# Substitutions in a nanobody modelled against ribosomal protein bL25

The target was bL25, a protein of the large ribosomal subunit, from the Parcubacteria group of bacteria. The modelled site spanned several of its strands and adjoining loops, and the binder was a 125-residue nanobody. All structures and binding outcomes were computed, and none was measured.

Target sequence: MSEKIELQAQSRDAKKEKVNSVRAEGFIPAVVYGTGLPSISVKVKETEFGKVFAKAGETNLIELIIDGKAERVLVYDVSKNPIKRKIESIDFIRVDMKKKITVEIPLVFVGEARAVKDLGGFLVRNADHVEVECLPEDLINQIEVDVSALKEIEDSVKMSDLKLPAGVELTSVSDEVLAIVIKQEVEEEEPVAAAEVPVEAEKEKENKEAAK

Starting nanobody: QVQLQESGGGLVQAGGSLRLSCAASGHTSSIYATGWFRQAPGKEREFVGAIIKITGDTSYADSVKDRFTISRDNAKNTVYLEMNNLKPEDTAVYYCAAVTRPIDELYDPNLYDYWGQGTQVTVSS

Predicted starting complex, target first:
């Protein structure tokens, strides 16, 4: 079920409200860009944005309610303090619901390739996003790529194999390889020798796990 | 990093049309907006128009509004400037530029991080 994602915001006067004061009051300073119009400075409650961003990410629409007036936006960028794990600022971009937008959508590889499982192949992922064009209402969070159909070494998933919902189109004209199974030609790193190897085998190395 | 290359310039009679191309390469997915600027000899660089990548929204200088159109072909990573009803005062070197962060003032050349080499457009009377 598709849910509407709303976020309450308050306009702010960037000349009179310093960003440190905004943050001290439990808000995140933000700016709304887009359409060639002057940006609007706003603030949103930190706790509310955290909930909304977990649902919306950068690829879902948000209905941003600024002093009671709604705007349709995407999150363009979020600035975080990685040490304190706090969001320090947000950039939103306005979208026109009647015009197509161009965005990158993450790929999520699902399933288990037979060529990897049964034939000892190694799955190489060549892409983690694809660029699409769609109306904002048709926007999706991710594209699942099922690799279970890859039965043989050198089988691949290409852009033409993607299953896209109605209204979502790839912008690329080339049929790029998104993932491919290759023959594993690794000289095996020896696992750490068993405890019985001549060199005091109790534990060494290890190696163990690396390649596989 | 983004690299830009303009093409399509040349000599055209007044009243004629020309289409310029700005081909982008490198980290093109990071582009927020692409702008067109022009500079006539002895004059300052002047804003012509810009397009925002995500939304496709365009803006234009008043002097070229209704005569010039910016469009894009995302599959080719190319932005176009279609110039119609050209006048001798449109004679200039035309540059494309890109910025990889949101900006308000799409007309301000100082906000653009990446620039092409320029292509000459000459309009004869």
């Amino acid at each position: 079920m598709s849910e509407k994602i709303e976020l309450q915001a308050q306009s702010r006067d960037a000349k009179k409200e310093k960003v440190n004061s905004v943050r001290a009051e439990g808000f995140i300073p933000a700016v709304v860009y887009g359409t060639g119009l002057p940006s609007i400075s706003v603030k949103v409650k930190e706790t509310e944005f955290g909930k909304v961003f977990a649902k919306a990410g950068e690829t879902n629409l948000i209905e941003l309610i600024i002093d009671g007036k709604a705007e349709r936006v995407l999150v363009y960028d979020v600035s975080k303090n990685p040490i304190k794990r706090k969001i320090e600022s947000i950039d939103f971009i306005r979208v026109d619901m009647k015009k197509k937008i161009t965005v990158e959508i993450p790929l999520v590889f699902v399933g288990e390739a037979r060529a990897v499982k049964d034939l000892g192949g190694f799955l190489v992922r060549n892409a983690d996003h694809v660029e699409v064009e769609c109306l904002p209402e048709d926007l999706i969070n991710q594209i699942e790529v099922d690799v279970s159909a890859l039965k043989e070494i050198e089988d691949s998933v290409k852009m033409s194999d993607l299953k896209l919902p109605a209204g979502v189109e790839l912008t690329s004209v080339s049929d790029e390889v998104l993932a491919i199974v290759i023959k594993q030609e690794v000289e095996e790193e020896e696992p750490v020798a068993a405890a019985e190897v001549p060199v005091e085998a109790e534990k060494e190395k290890e190696n163990k796990e690396a390649a596989k | 990093q983004v690299q830009l290359q303009e093409s399509g310039g040349g000599l055209v009679q007044a009243g004629g049309s020309l289409r310029l191309s700005c081909a982008a390469s490198g980290h093109t997915s990071s582009i927020y907006a692409t702008g067109w600027f022009r500079q006539a000899p002895g004059k300052e660089r002047e804003f012509v128009g810009a397009i925002i990548k995500i939304t496709g929204d365009t803006s234009y200088a008043d002097s070229v509004k209704d005569r010039f159109t910016i469009s894009r072909d995302n599959a080719k990573n190319t932005v176009y400037l279609e110039m119609n009803n050209l006048k001798p005062e449109d004679t200039a070197v035309y540059y494309c530029a890109a910025v990889t962060r949101p900006i308000d003032e799409l007309y301000d050349p100082n906000l653009y991080d990446y620039w092409g080499q320029g292509t000459q457009v000459t309009v004869s009377s």

Residues were numbered sequentially along each chain, without an antibody numbering scheme. Every substitution was made in the template, the best nanobody up to that point.

## Ser29Tyr, Pro102Tyr and Asp104Tyr

For Ser29Tyr, Pro102Tyr and Asp104Tyr together, the model expected binding to fall sharply. In the template, Ser29 of CDR1 hydrogen-bonded to target Glu104. In CDR3, Pro102 rested against target Tyr33, Tyr76 and Asp91, while Asp104 lay against target Pro38 and hydrogen-bonded to target Ser39. The variant had no reliable pose; the bulky rings may have crowded these sites.

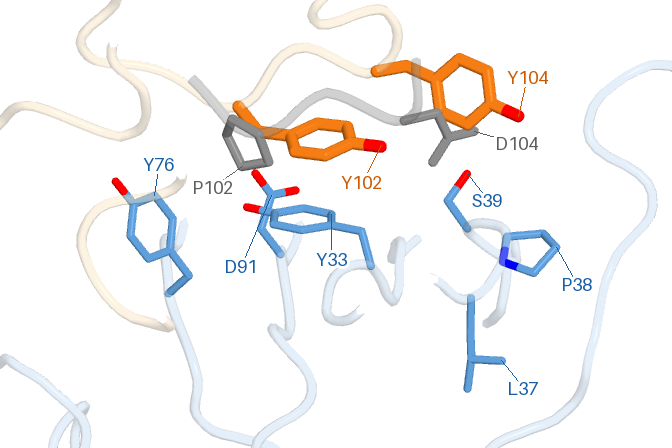
Pro102Tyr and Asp104Tyr near target Tyr33, Ser39, Tyr76 and Asp91, with old side chains gray, new ones orange and target residues blue. Here and below, any dashes link polar atoms that lie close in one sampled model; the text goes by what most predictions agree on, which may be fewer bonds.

## Ser29Arg, Ser30Tyr and Ile103Gly

With Ser29Arg, Ser30Tyr and Ile103Gly, predicted binding stayed about level with the template. Arg29 replaced the hydrogen bond to target Glu104 with packing and bonded to target His129 instead. Positions 30 and 103 still only grazed target Tyr76 and Tyr33, respectively, and framework Arg72 lost its hydrogen bond to target Thr102. The template was kept.

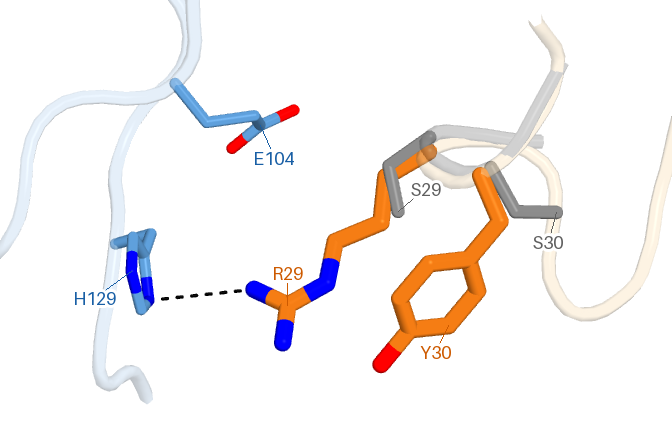
Ser29Arg and Ser30Tyr with target Glu104 and His129.

## Ile54His, Thr55Arg and Asp57Phe

The prediction was that Ile54His, Thr55Arg and Asp57Phe greatly weakened binding. In the template's CDR2, Ile54 lay against target Tyr76 and Ile101 and formed a backbone hydrogen bond with target Thr102. Thr55 contacted target Ile93, and Asp57 touched target Thr35 and formed a salt bridge with target Lys99. The variant could not be placed reliably, and no single substitution could be blamed.

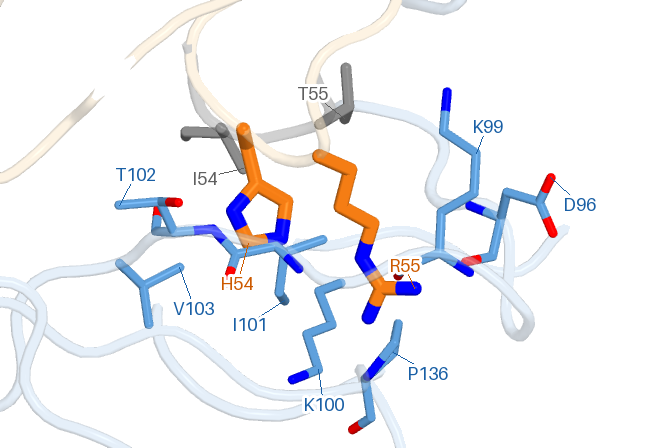
Ile54His and Thr55Arg, laid onto the template's pose, near target Lys99, Ile101 and Thr102.

## Ser29Arg, Ile52Leu and Asp57Pro

Ser29Arg, Ile52Leu and Asp57Pro strongly destabilized the modelled complex. No dependable pose emerged. Arg29 had been tolerated in another combination, and Ile52 only brushed target Gly34, Thr35 and Ile93. Suspicion therefore fell on Pro57, which removed the charge facing target Lys99 and would constrain the backbone.

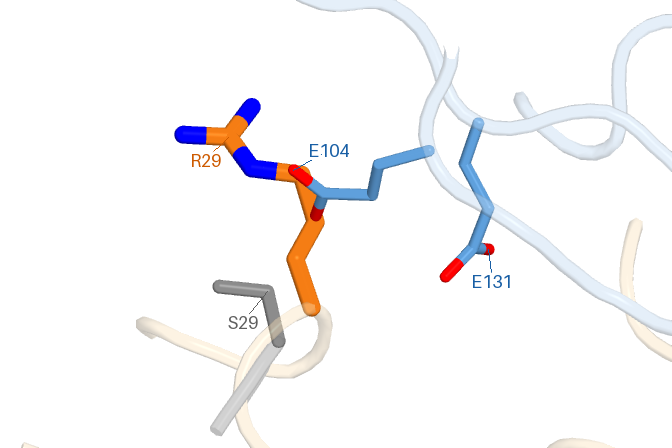
Ser29Arg with target Glu104 and Glu131.

## Gly56Asn

After Gly56Asn, predicted affinity was about equal to the template's. Glycine had scarcely reached target Lys99, whereas asparagine hydrogen-bonded to the backbone of target Lys100, and binder Ile54 gained contact with target Val103. The new bond may only have replaced one to water. The substitution was not retained.

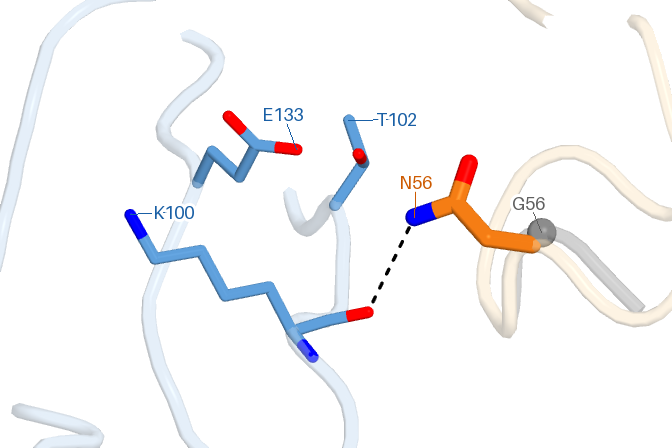
Gly56Asn with target Lys100, Thr102 and Glu133.

## Ile54Trp

For Ile54Trp, the model expected a steep fall in binding. Isoleucine had fitted against target Tyr76 and Ile101, but tryptophan yielded no credible pose. Both are hydrophobic, so the rigid indole was probably too large for the space.

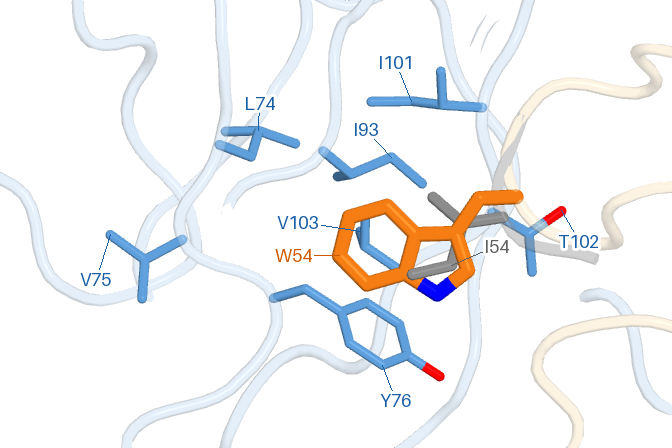
Ile54Trp among target Leu74, Tyr76, Ile93, Ile101 and Val103.

## Asp57Leu

With Asp57Leu, predicted binding deteriorated relative to the template. Leucine kept the contact with target Thr35 but could not form the salt bridge to target Lys99. Binder Arg72 also lost its bond to target Thr102, as it had earlier without a net penalty, so the missing charge was the likelier cause.

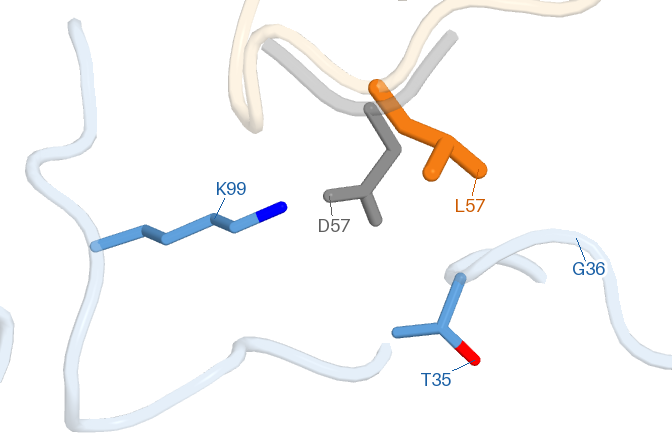
Asp57Leu with target Thr35, Gly36 and Lys99.

## Ile54Arg

The calculation suggested that Ile54Arg weakened binding severely. Arginine preserved the contact with target Tyr76 and the backbone bond to target Thr102, lost target Ile101, and hydrogen-bonded to the backbone of target Val75. That bond probably could not repay the cost of placing a charge in largely nonpolar surroundings.

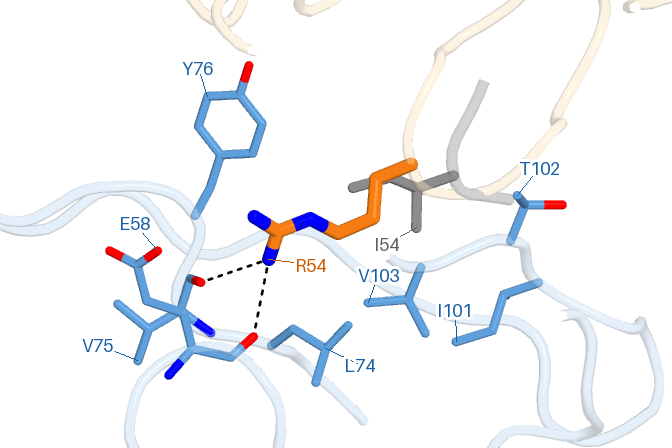
Ile54Arg with target Val75, Tyr76, Ile101 and Thr102.

## Leu106Ile

Leu106Ile left the predicted stability of the complex essentially unchanged. Neither side chain at this CDR3 position made lasting contact with the target, consistent with an exchange of similar residues making little difference. The template retained leucine.

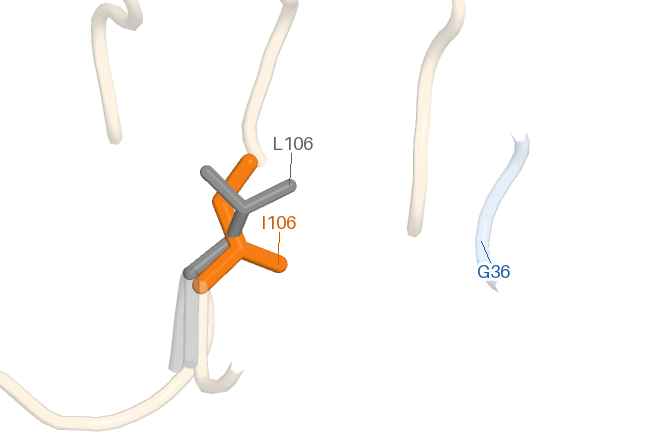
Leu106Ile with target Gly36.

## Tyr32Leu, Asp57Gly and Ile103Val

After Tyr32Leu, Asp57Gly and Ile103Val, the binder showed a large loss in predicted affinity. Its position on the target became uncertain. The set removed both the CDR1 ring that lay against target Tyr76 and Ile93 and the charge paired with target Lys99, and either loss could have contributed.

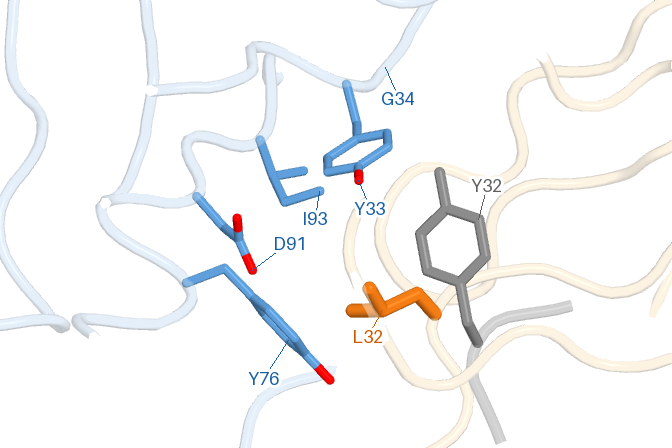
Tyr32Leu near target Tyr33, Tyr76 and Ile93.

## Ile54Met

For Ile54Met, the model expected binding to rise. Methionine kept the contact with target Tyr76 and the backbone bond to target Thr102, and exchanged target Ile101 for Ile93 and Val103. Its flexible, unbranched chain plausibly filled this nonpolar space without the bulk of tryptophan or the charge of arginine. This variant became the template.

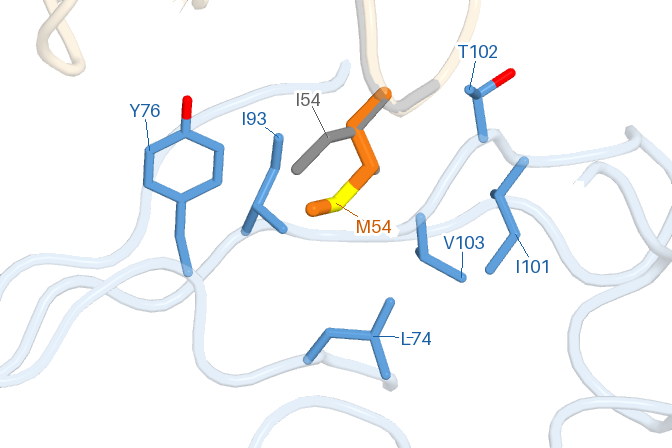
Ile54Met with target Tyr76, Ile93, Ile101, Thr102 and Val103.

## Met54Gln, Gly56Asn and Ile103Val

With Met54Gln, Gly56Asn and Ile103Val, predicted binding deteriorated markedly against the new template. Gln54 kept the backbone bond to target Thr102 but lost the packing with target Tyr76, Ile93 and Val103. Asn56 again bonded to the backbone of target Lys100, and Val103 of the binder remained marginal to target Tyr33. Because Gly56Asn alone had been neutral, the polar glutamine was the probable cause, although it was not isolated.

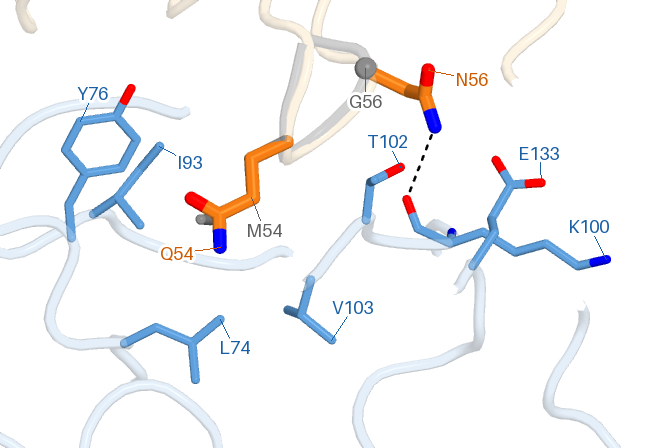
Met54Gln and Gly56Asn with target Tyr76, Ile93, Lys100 and Val103.

## Tyr32His, Pro102Ile and Asp104Val

The prediction was that Tyr32His, Pro102Ile and Asp104Val weakened binding substantially. His32 touched and hydrogen-bonded to target Tyr76 but no longer reached target Ile93, while Ile102 kept proline's partners. Val104 lost the hydrogen bonds to target Ser39 and only skimmed it and target Val31. Those lost contacts, or the loss of proline's rigidity, could have accounted for the decline.

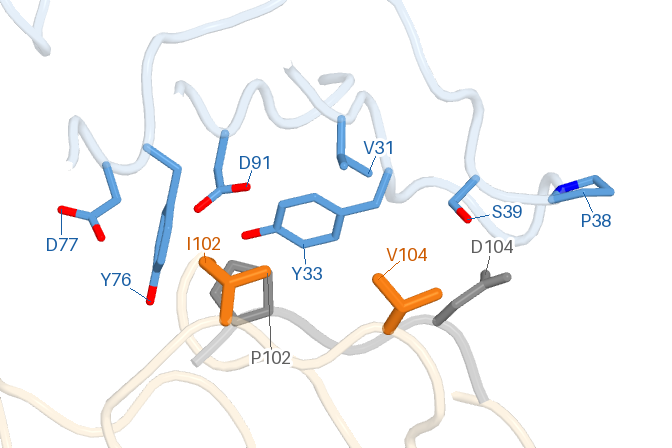
Pro102Ile and Asp104Val near target Tyr33, Ser39, Tyr76 and Asp91.

## Ile31Thr, Tyr32Glu and Asp57Ser

Ile31Thr, Tyr32Glu and Asp57Ser heavily destabilized the predicted complex. No trustworthy pose was found. Ile31 had only grazed target Tyr76, but Glu32 put a charge where a ring had met target Tyr76 and Ile93. Ser57 removed the aspartate that bonded to target Lys99 and the backbone of target Thr35. These effects could not be separated.

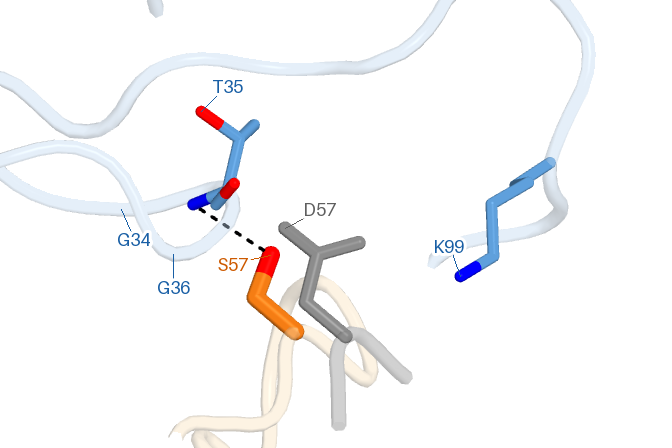
Asp57Ser with target Gly34, Thr35, Gly36 and Lys99.

## Thr100Asp, Leu106Phe and Asn110Gly

After Thr100Asp, Leu106Phe and Asn110Gly, the binder showed a gain in predicted affinity. None of these CDR3 positions made sustained contact with the target before or after, so the contacts did not explain the gain. An effect on loop shape was possible. All three were carried into the template.

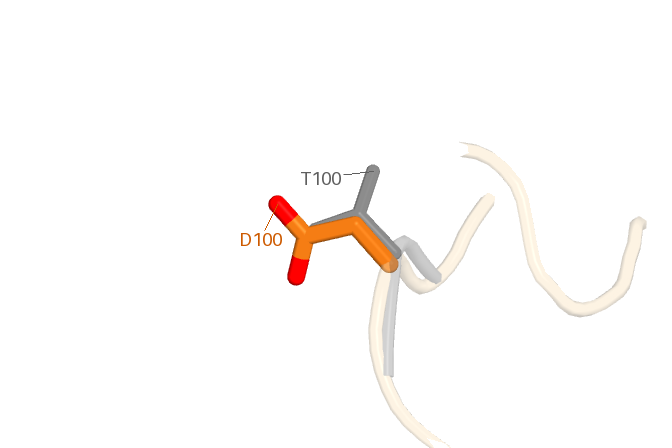
Thr100Asp, with no target residue close enough to be drawn.

## Ser29Phe, Tyr32Met and Pro102Asn

For Ser29Phe, Tyr32Met and Pro102Asn, the model expected binding to drop steeply. Phe29 traded the hydrogen bond to target Glu104 for packing against it and target Val103 and Glu131. Met32 kept target Tyr76 but exchanged target Ile93 for Tyr33. Asn102 hydrogen-bonded to target Asp91 but lost target Tyr76, and binder Asp104 lost its bond to the backbone of target Ser39. The new contacts apparently did not make up for the old.

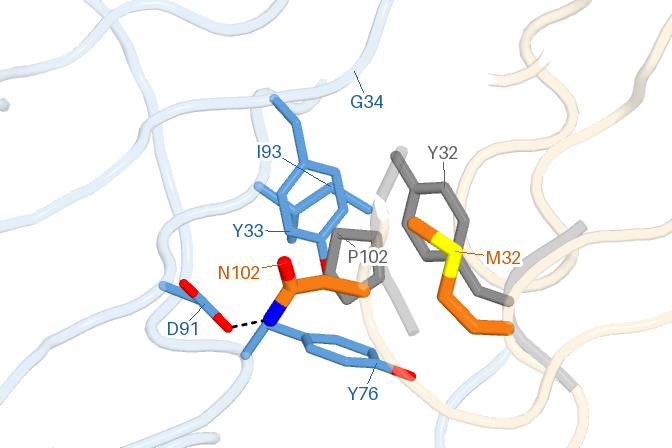
Pro102Asn and Tyr32Met with target Tyr33, Tyr76, Asp91 and Ile93.

## Ile103Lys

With Ile103Lys, predicted binding deteriorated relative to the template. Both side chains made only glancing contact with target Tyr33, so the contacts offered no explanation. Since glycine had been tolerated here in combination, lysine's charge or length seemed more suspect than the loss of isoleucine. The template was kept.

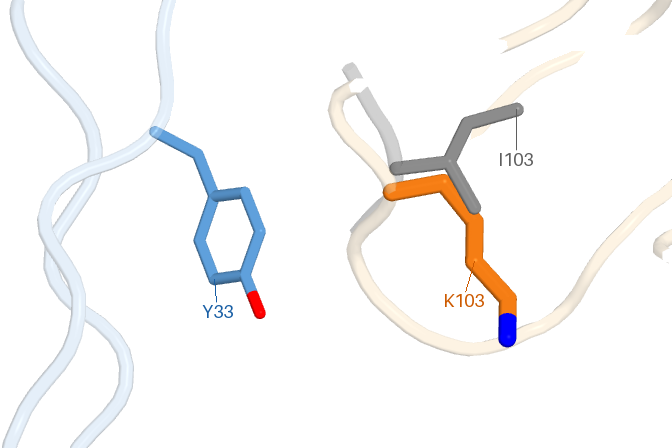
Ile103Lys with target Tyr33.

## The final design

The best design carried Ile54Met, Thr100Asp, Leu106Phe and Asn110Gly. It was predicted to bind better than the starting nanobody, with moderate confidence in the modelled interface.

Final nanobody: QVQLQESGGGLVQAGGSLRLSCAASGHTSSIYATGWFRQAPGKEREFVGAIIKMTGDTSYADSVKDRFTISRDNAKNTVYLEMNNLKPEDTAVYYCAAVDRPIDEFYDPGLYDYWGQGTQVTVSS

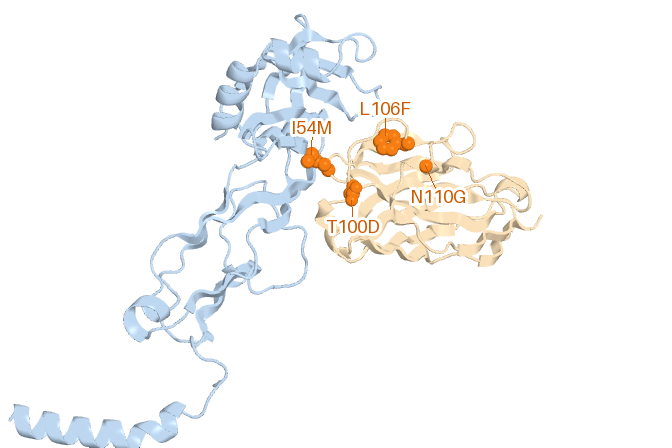
The final complex, with the target pale blue, the binder pale orange and the side chains that differ from the start as orange spheres.

## What the predictions favored

The predictions favored a flexible, nonpolar side chain at binder position 54, with methionine the best of those tried, against target Tyr76, Ile93 and Val103. They also favored aspartate at 57, paired with target Lys99. Binder Tyr32 on target Tyr76 and Ile93, Pro102 on target Tyr33, Tyr76 and Asp91, and Asp104 at target Ser39 appeared worth keeping, though they were replaced only in combinations. Asp100, Phe106 and Gly110 in the binder were favored only as a set. Binder Lys53 paired with target Glu131, and framework Asn74 bonded to target Thr102, but neither was varied.

The changes to avoid, on these predictions, were a bulky ring, a positive charge or probably a polar group at binder position 54, loss of the charge at 57, and lysine at 103. An added hydrogen bond did not in itself improve predicted binding, and it never accompanied a gain when nonpolar packing was lost.